Side-chain changes in a minibinder against a Streptomyces carrier domain-containing protein

The target was a carrier domain-containing protein from Streptomyces, possibly a single domain of it.

Target sequence: MTHPQNAMPATQAELQTVVRETWEQVLGHAEFGDDDAFLSVHGANSLTAVRVMVSLSGRLGTRLQVRLIMRHRTVQDLAGAIREQVSA

Starting binder sequence: SDEDLNNEMNRALVASDHALDAGDVAAQTTAAKALLRVMKKLKKAGRKEEFEFVNAQRQIVLKLLA

Structure prediction before any mutation:
Amino acid sequence: MTHPQNAMPATQAELQTVVRETWEQVLGHAEFGDDDAFLSVHGANSLTAVRVMVSLSGRLGTRLQVRLIMRHRTVQDLAGAIREQVSA
Amino acid sequence: SDEDLNNEMNRALVASDHALDAGDVAAQTTAAKALLRVMKKLKKAGRKEEFEFVNAQRQIVLKLLA
Repeated sequence: MTHPQNAMPATQAELQTVVRETWEQVLGHAEFGDDDAFLSVHGANSLTAVRVMVSLSGRLGTRLQVRLIMRHRTVQDLAGAIREQVSA
Repeated sequence: SDEDLNNEMNRALVASDHALDAGDVAAQTTAAKALLRVMKKLKKAGRKEEFEFVNAQRQIVLKLLA
């Protein structure tokens, strides 16, 4: 049984906060806005993108494929995509 | 199918991260080969942006193996 261990945030805003915090943790800084593309942020690359998605999967208790951040490149868009996926 | 390729790509990317984190040369070699197989399938499928992303990750793995 693969139920989430951590609560999935109830709102888009709460989910954006989790995504933003995860980017900060992986990149080691907060020099970006919620509408900045991940790969345009200082220190971001394919490896850190993979690490963000692995960390988010663990934090949210759900399987998130790395391709989500390739297609949904901002904190705002990625949070929206995650919410759409878990509602499916 | 697209779903099978999506799953294969995700497994290869996650395995590459684990291999790099562990510093395991054999796992890194295996991950680089898996990423290449995925790249060939992505190119054939016309999924260019995903191809470039996977290629960038494969180059990171290869650089540490060198």

Every structure and binding effect described here was predicted by computation rather than measured.

1. The binder changes Asn6Asp and Asp21Glu, both in helix 1, were together predicted to improve binding. Asp6 still lay against target Arg67 but replaced a hydrogen bond with a salt bridge. The longer Glu21 formed a salt bridge with target Arg51, which Asp21 had only grazed. Either charge pair could have contributed, and this variant became the baseline.

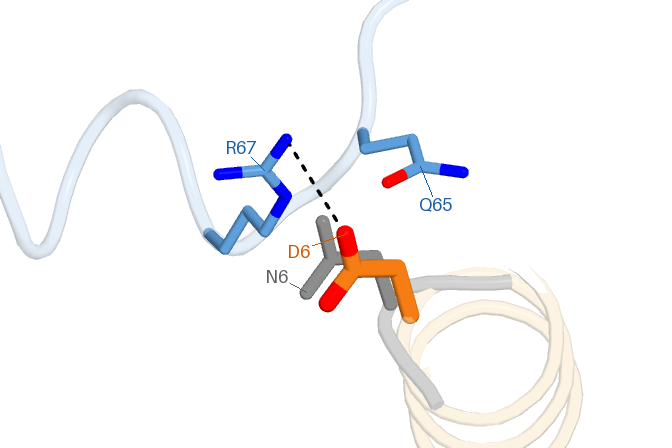
Asn6Asp beside target Gln65 and Arg67, with the old side chain gray, the new one orange and target residues blue. Throughout, dashed lines are the polar contacts of just the one model drawn; the discussion ignores those that don't recur across predictions.

2. Asp17Glu with Glu50Lys was strongly disfavored by the calculation. In the baseline, Asp17 touched target Leu47 and Val50 and paired with Arg51, while Glu50 in helix 3 rested on target Met70. The variant could not be placed reliably on the target, so the effects of the longer acid and the charge reversal remained unresolved.

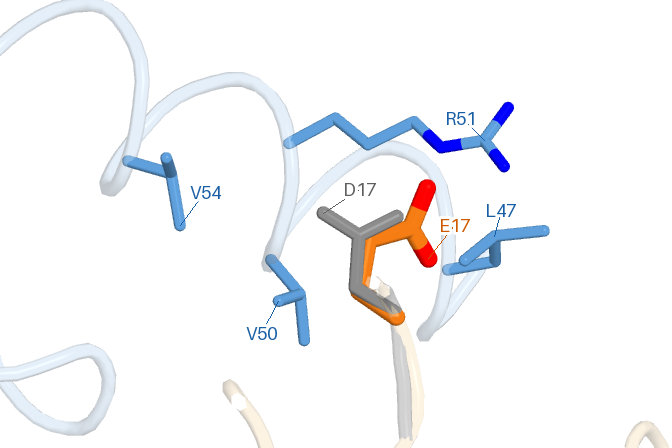
Asp17Glu overlaid on the baseline pose, near target Leu47, Val50, Arg51 and Val54.

3. Predicted affinity was far lower with Asn10Tyr and Glu50Trp. Asn10 had lain against target Gln65 and hydrogen-bonded to the backbone of Val66, a geometry that tyrosine would struggle to reproduce. Tryptophan also added bulk where Glu50 had met target Met70. Crowding was plausible at either site, but no dependable complex emerged to show it.

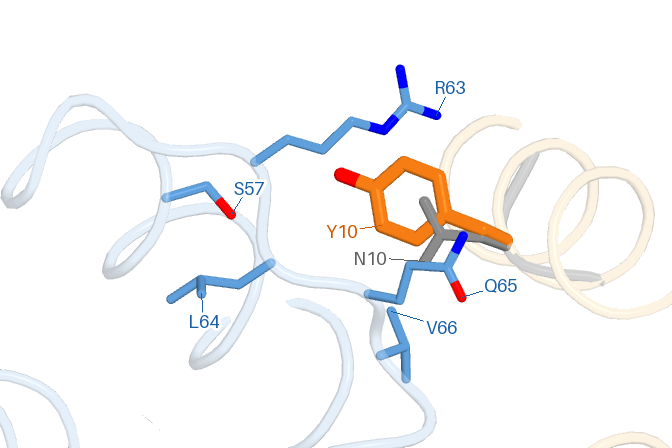
Asn10Tyr overlaid on the baseline pose, near target Arg63, Leu64, Gln65 and Val66.

4. Glu21His and Phe53Leu were expected to reduce affinity sharply. His21 touched target Arg51 without the salt bridge. In helix 3, Phe53 had spanned target Ser46, Ala49, Val50, Val66 and Met70, whereas leucine reached only Ser46 and Met70. Binder Asp17 and Leu20 also lost their packing against target Leu47, and binder Gln57 against Ser46. Removing the ring may have loosened the wider interface, although that change was not tested alone.

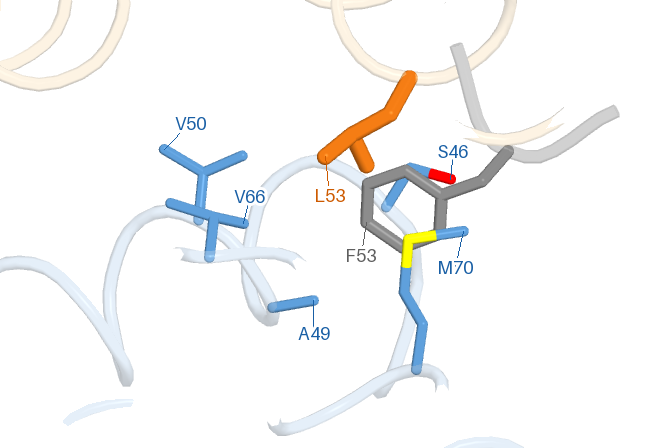
Phe53Leu among target Ser46, Ala49, Val50, Val66 and Met70.

5. Combining Leu13Val with Ile60Tyr was predicted to impair binding severely. Leu13 in helix 1 had covered target Val50 and Val66, while Ile60 in helix 3 only skimmed target Asn45, Ser46 and Leu47. Valine may have been too short or tyrosine too large, but the variant's placement was too uncertain to tell.

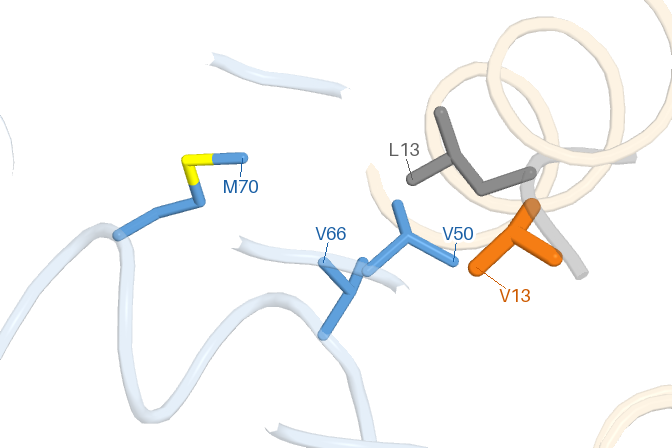
Leu13Val with target Val50, Val66 and Met70.

6. Met9Trp alone was expected to hurt considerably. The indole in helix 1 kept methionine's contacts with target Arg67 and Met70 and added Val66, but binder Gln57 no longer packed against target Ser46. A rigid ring in place of a flexible chain may have shifted how the binder sat, gaining local contact at the expense of overall fit.

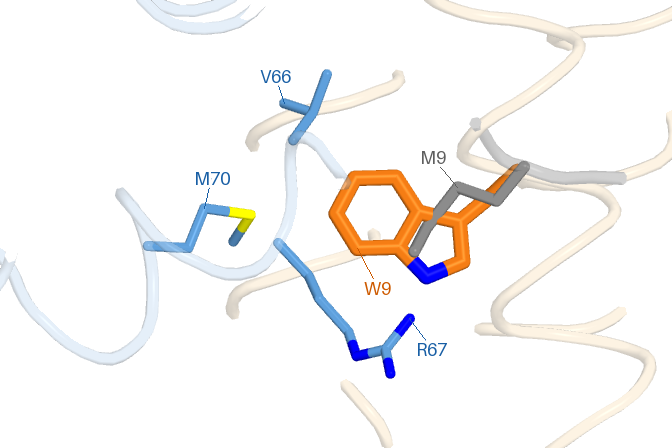
Met9Trp beside target Val66, Arg67 and Met70.

7. Glu21Asn left predicted affinity about the same and was not retained. A hydrogen bond to target Arg51 replaced the salt bridge, and binder Asp17 lost its packing against target Leu47 and Arg51. A negative charge at binder position 21 therefore appeared dispensable.

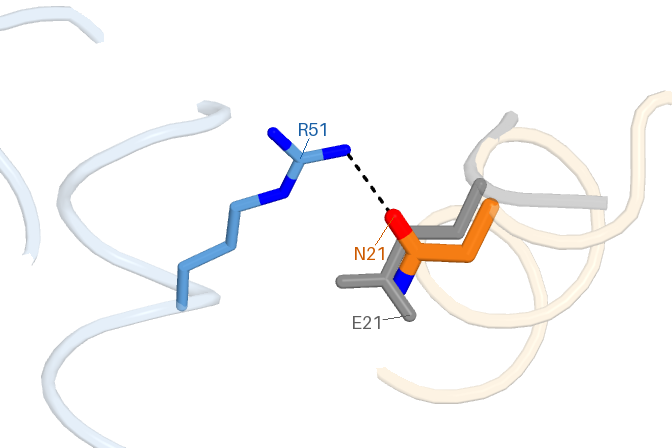
Glu21Asn next to target Arg51.

8. The calculation heavily disfavored Asp6Lys with Glu21Ala. These changes removed the acids that had paired with target Arg67 and Arg51, and no reliable binding arrangement was found. Since position 21 had already tolerated a neutral residue, repulsion between Lys6 and target Arg67 was the likelier explanation, though an unproven one.

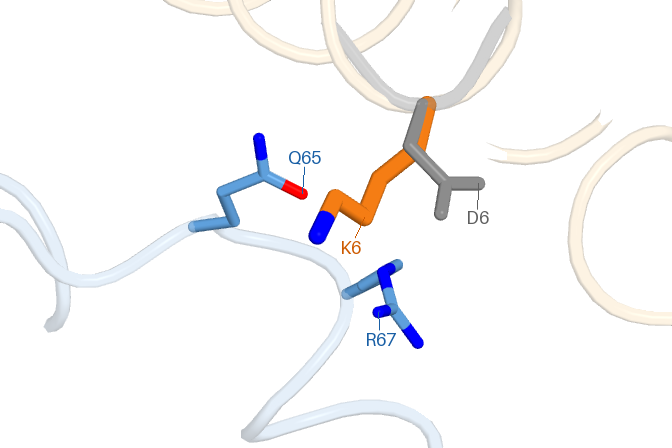
Asp6Lys overlaid on the baseline pose, near target Gln65 and Arg67.

9. With Leu13Met, predicted affinity was lower. Methionine kept contact with target Val50 but lost Val66, and binder Phe53 came away from Val50. Target Arg71 gained a salt bridge with binder Glu50 but also approached the like charge of binder Arg47. Branched leucine seemed to fit the target's valines better than an unbranched chain did.

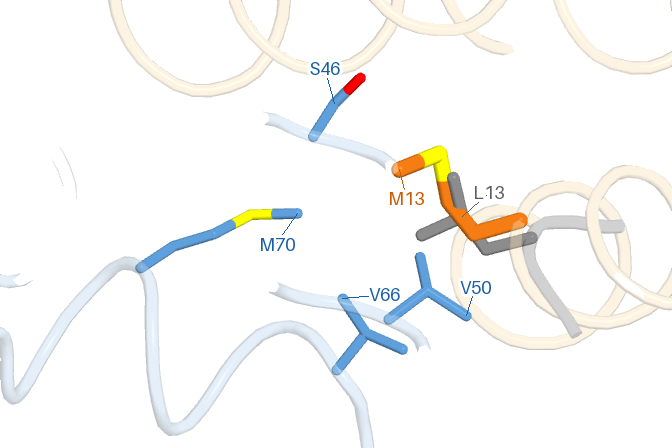
Leu13Met among target Ser46, Val50, Val66 and Met70.

10. Arg11Glu and Glu50Val together were predicted to impair binding greatly. Arg11 in helix 1 had no lasting target contact, and Glu11 only brushed target Arg63. The new valine rested on target Met70 as the glutamate had. These contacts did not explain so large a loss.

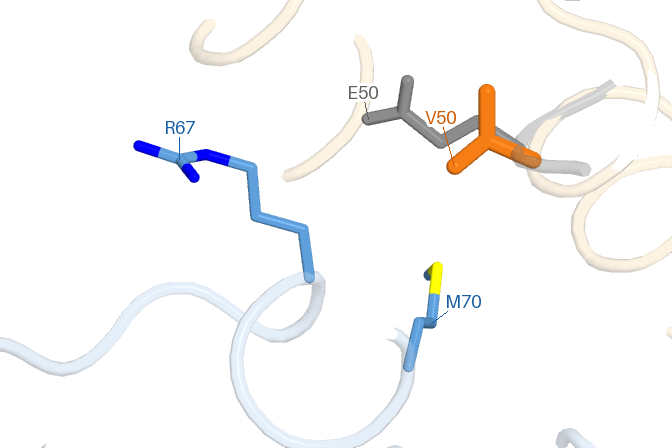
Glu50Val beside target Arg67 and Met70.

11. Asp17Ala was expected to enhance affinity and was carried into the baseline. Aspartate had touched target Leu47, Val50 and Arg51, whereas alanine touched only Val50. The salt bridges from binder positions 17 and 21 to Arg51 both disappeared. One interpretation was that stripping water from a carboxylate beside a hydrophobic surface had cost more than the charge pairing repaid.

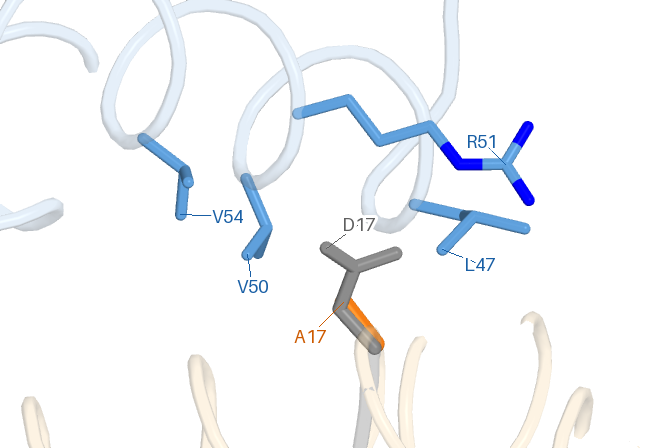
Asp17Ala facing target Leu47, Val50, Arg51 and Val54.

12. Leu13Phe gave a much lower predicted affinity than the new baseline. The ring still contacted target Val50 and Val66, but binder Phe53 lost both. As with methionine, replacing Leu13 disturbed Phe53, which suggested that these binder residues shared a hydrophobic patch and had to fit each other as well as the target.

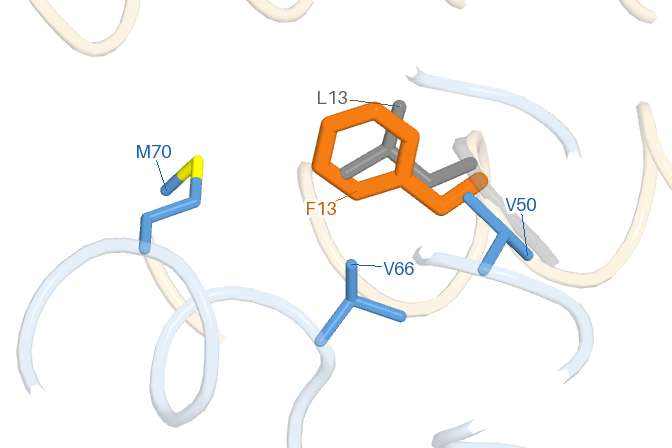
Leu13Phe with target Val50, Val66 and Met70.

13. Ala56Asn made no appreciable difference to predicted binding, and the baseline stood. Both side chains in helix 3 made only glancing contact with target Ser46, as might be expected at the rim of an interface. New packing between binder Ile60 and target Leu47 brought no evident benefit.

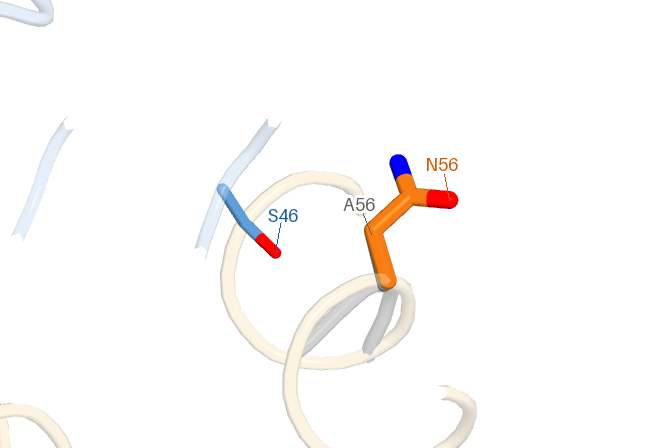
Ala56Asn near target Ser46.

14. The calculation was essentially indifferent to Ala45Lys in helix 2 combined with Lys48Glu in helix 3. Neither position held a steady contact with the target before or after, which probably explained why the altered charges were tolerated. Neither change was kept.

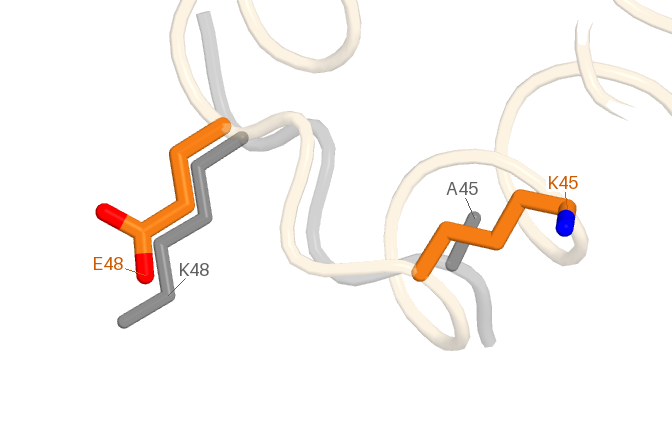
Ala45Lys and Lys48Glu, with no target residue close enough to be drawn.

15. Asp6Asn with Met9Arg was expected to hurt badly. The pair removed the acid that had bridged to target Arg67 and put a positive charge where methionine had lain against Arg67 and Met70. No trustworthy pose resulted. Because the starting binder had accommodated Asn6, suspicion fell mainly on Arg9, although its effect was not isolated.

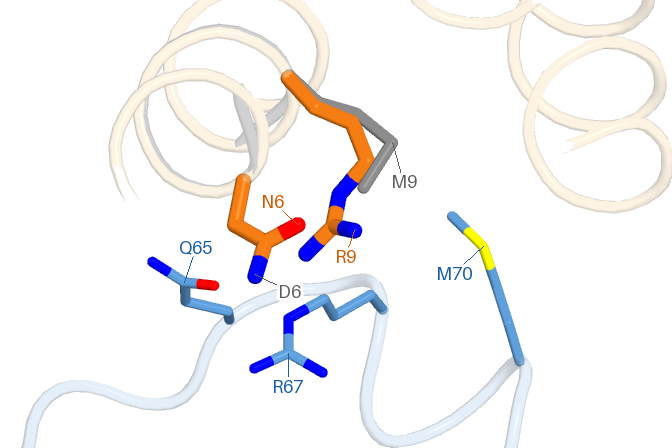
Met9Arg and Asp6Asn overlaid on the baseline pose, near target Gln65, Arg67 and Met70.

16. Predicted affinity hardly moved with Val14Ile and His18Lys in helix 1, and both were set aside. Isoleucine preserved valine's hydrophobic contact with target Val54, while lysine gave up only histidine's marginal touch on the same residue. This part of the interface apparently had room for an extra carbon.

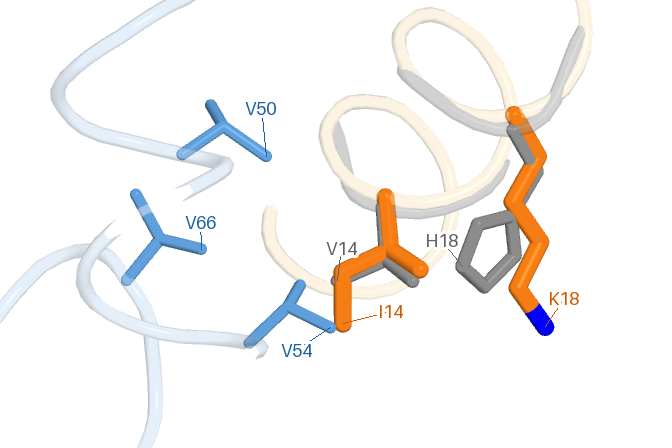
Val14Ile and His18Lys with target Val50, Val54 and Val66.

17. Asp6Met and Phe53Ile were strongly disfavored by the calculation. Methionine could not form the salt bridge to target Arg67, and isoleucine lacked the broad ring that had covered the target surface around Val50 and Val66. Either loss could have mattered, and the complex could not be modelled with confidence.

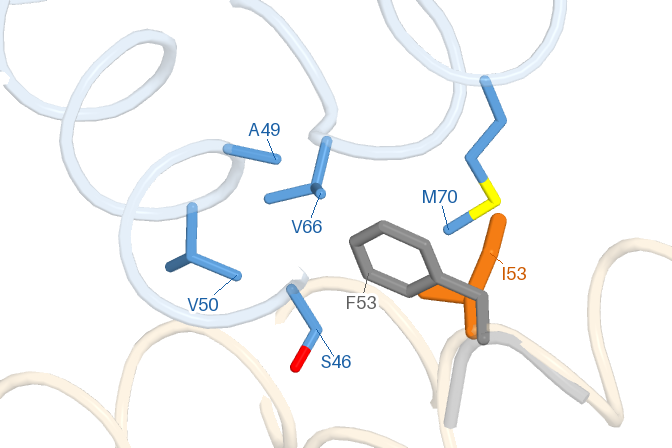
Phe53Ile overlaid on the baseline pose, among target Ser46, Ala49, Val50, Val66 and Met70.

18. Pairing Glu50Phe with Phe53Ile was expected to reduce affinity steeply. Phe50 maintained contact with target Met70, but Ile53 reached only Ser46 and Met70, just as leucine had. Binder Met9 also lost its hold on target Arg67 and Met70. A ring at position 50 apparently could not stand in for the one at 53, and may have carried its own cost.

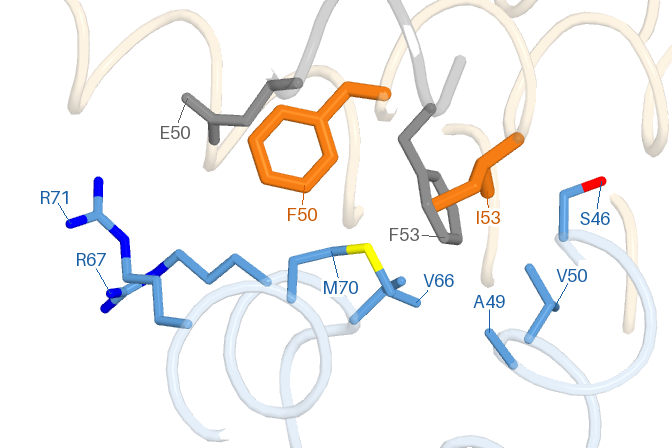
Phe53Ile and Glu50Phe with target Ser46, Ala49, Val50, Val66, Arg67, Met70 and Arg71.

19. Asn10Asp with Glu52Ala was predicted to leave binding about the same, and the pair was not adopted. Asp10 preserved the contact with target Gln65 and the hydrogen bond to the Val66 backbone, and added a salt bridge to Arg63. Binder position 52 in helix 3 had no steady target partner in either form. The added charge pair may have done little more than offset its own cost in lost hydration.

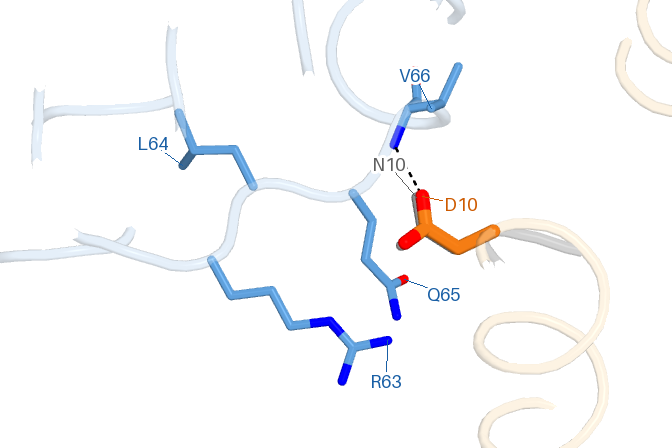
Asn10Asp beside target Arg63, Leu64, Gln65 and Val66.

The best design overall was variant 11, which carried Asn6Asp, Asp17Ala and Asp21Glu. Its predicted affinity was far higher than that of the starting binder, and its interface was modelled with confidence.

Final binder sequence: SDEDLDNEMNRALVASAHALEAGDVAAQTTAAKALLRVMKKLKKAGRKEEFEFVNAQRQIVLKLLA

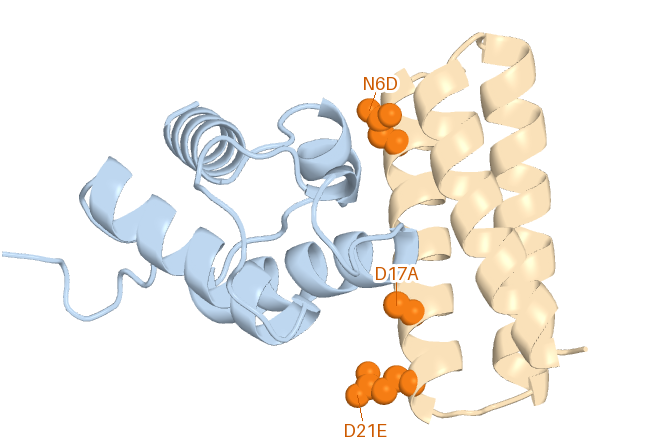
The whole final complex, with the target pale blue, the binder pale orange and the side chains that differ from the start as orange spheres.

Against this target, the predictions favored a closely fitted hydrophobic center, with binder Leu13 and Phe53 sharing target Val50 and Val66 and a flexible Met9 lying against Arg67 and Met70. Leucine was preferred to methionine or phenylalanine at position 13, and methionine to tryptophan at 9. Every variant lacking Phe53 fared much worse, though each carried a second change. Small, nonpolar alanine suited position 17 better than aspartate, while binder Val14 and Leu20 extended the nonpolar contact to target Val54 and Leu47.

Around that center, the favored design placed an acid at position 6 against target Arg67 and used the amides of Asn7, Asn10 and Gln57 to hydrogen-bond, respectively, to target Gln65, the Val66 backbone and the Ser46–Leu47 segment. Aspartate also served at position 10, and salt bridges to target Arg51 appeared unnecessary. On the less direct evidence of paired changes, the predictions argued against positive charge at binder positions 6 and 9, a bulky ring at 10, and replacing Glu50.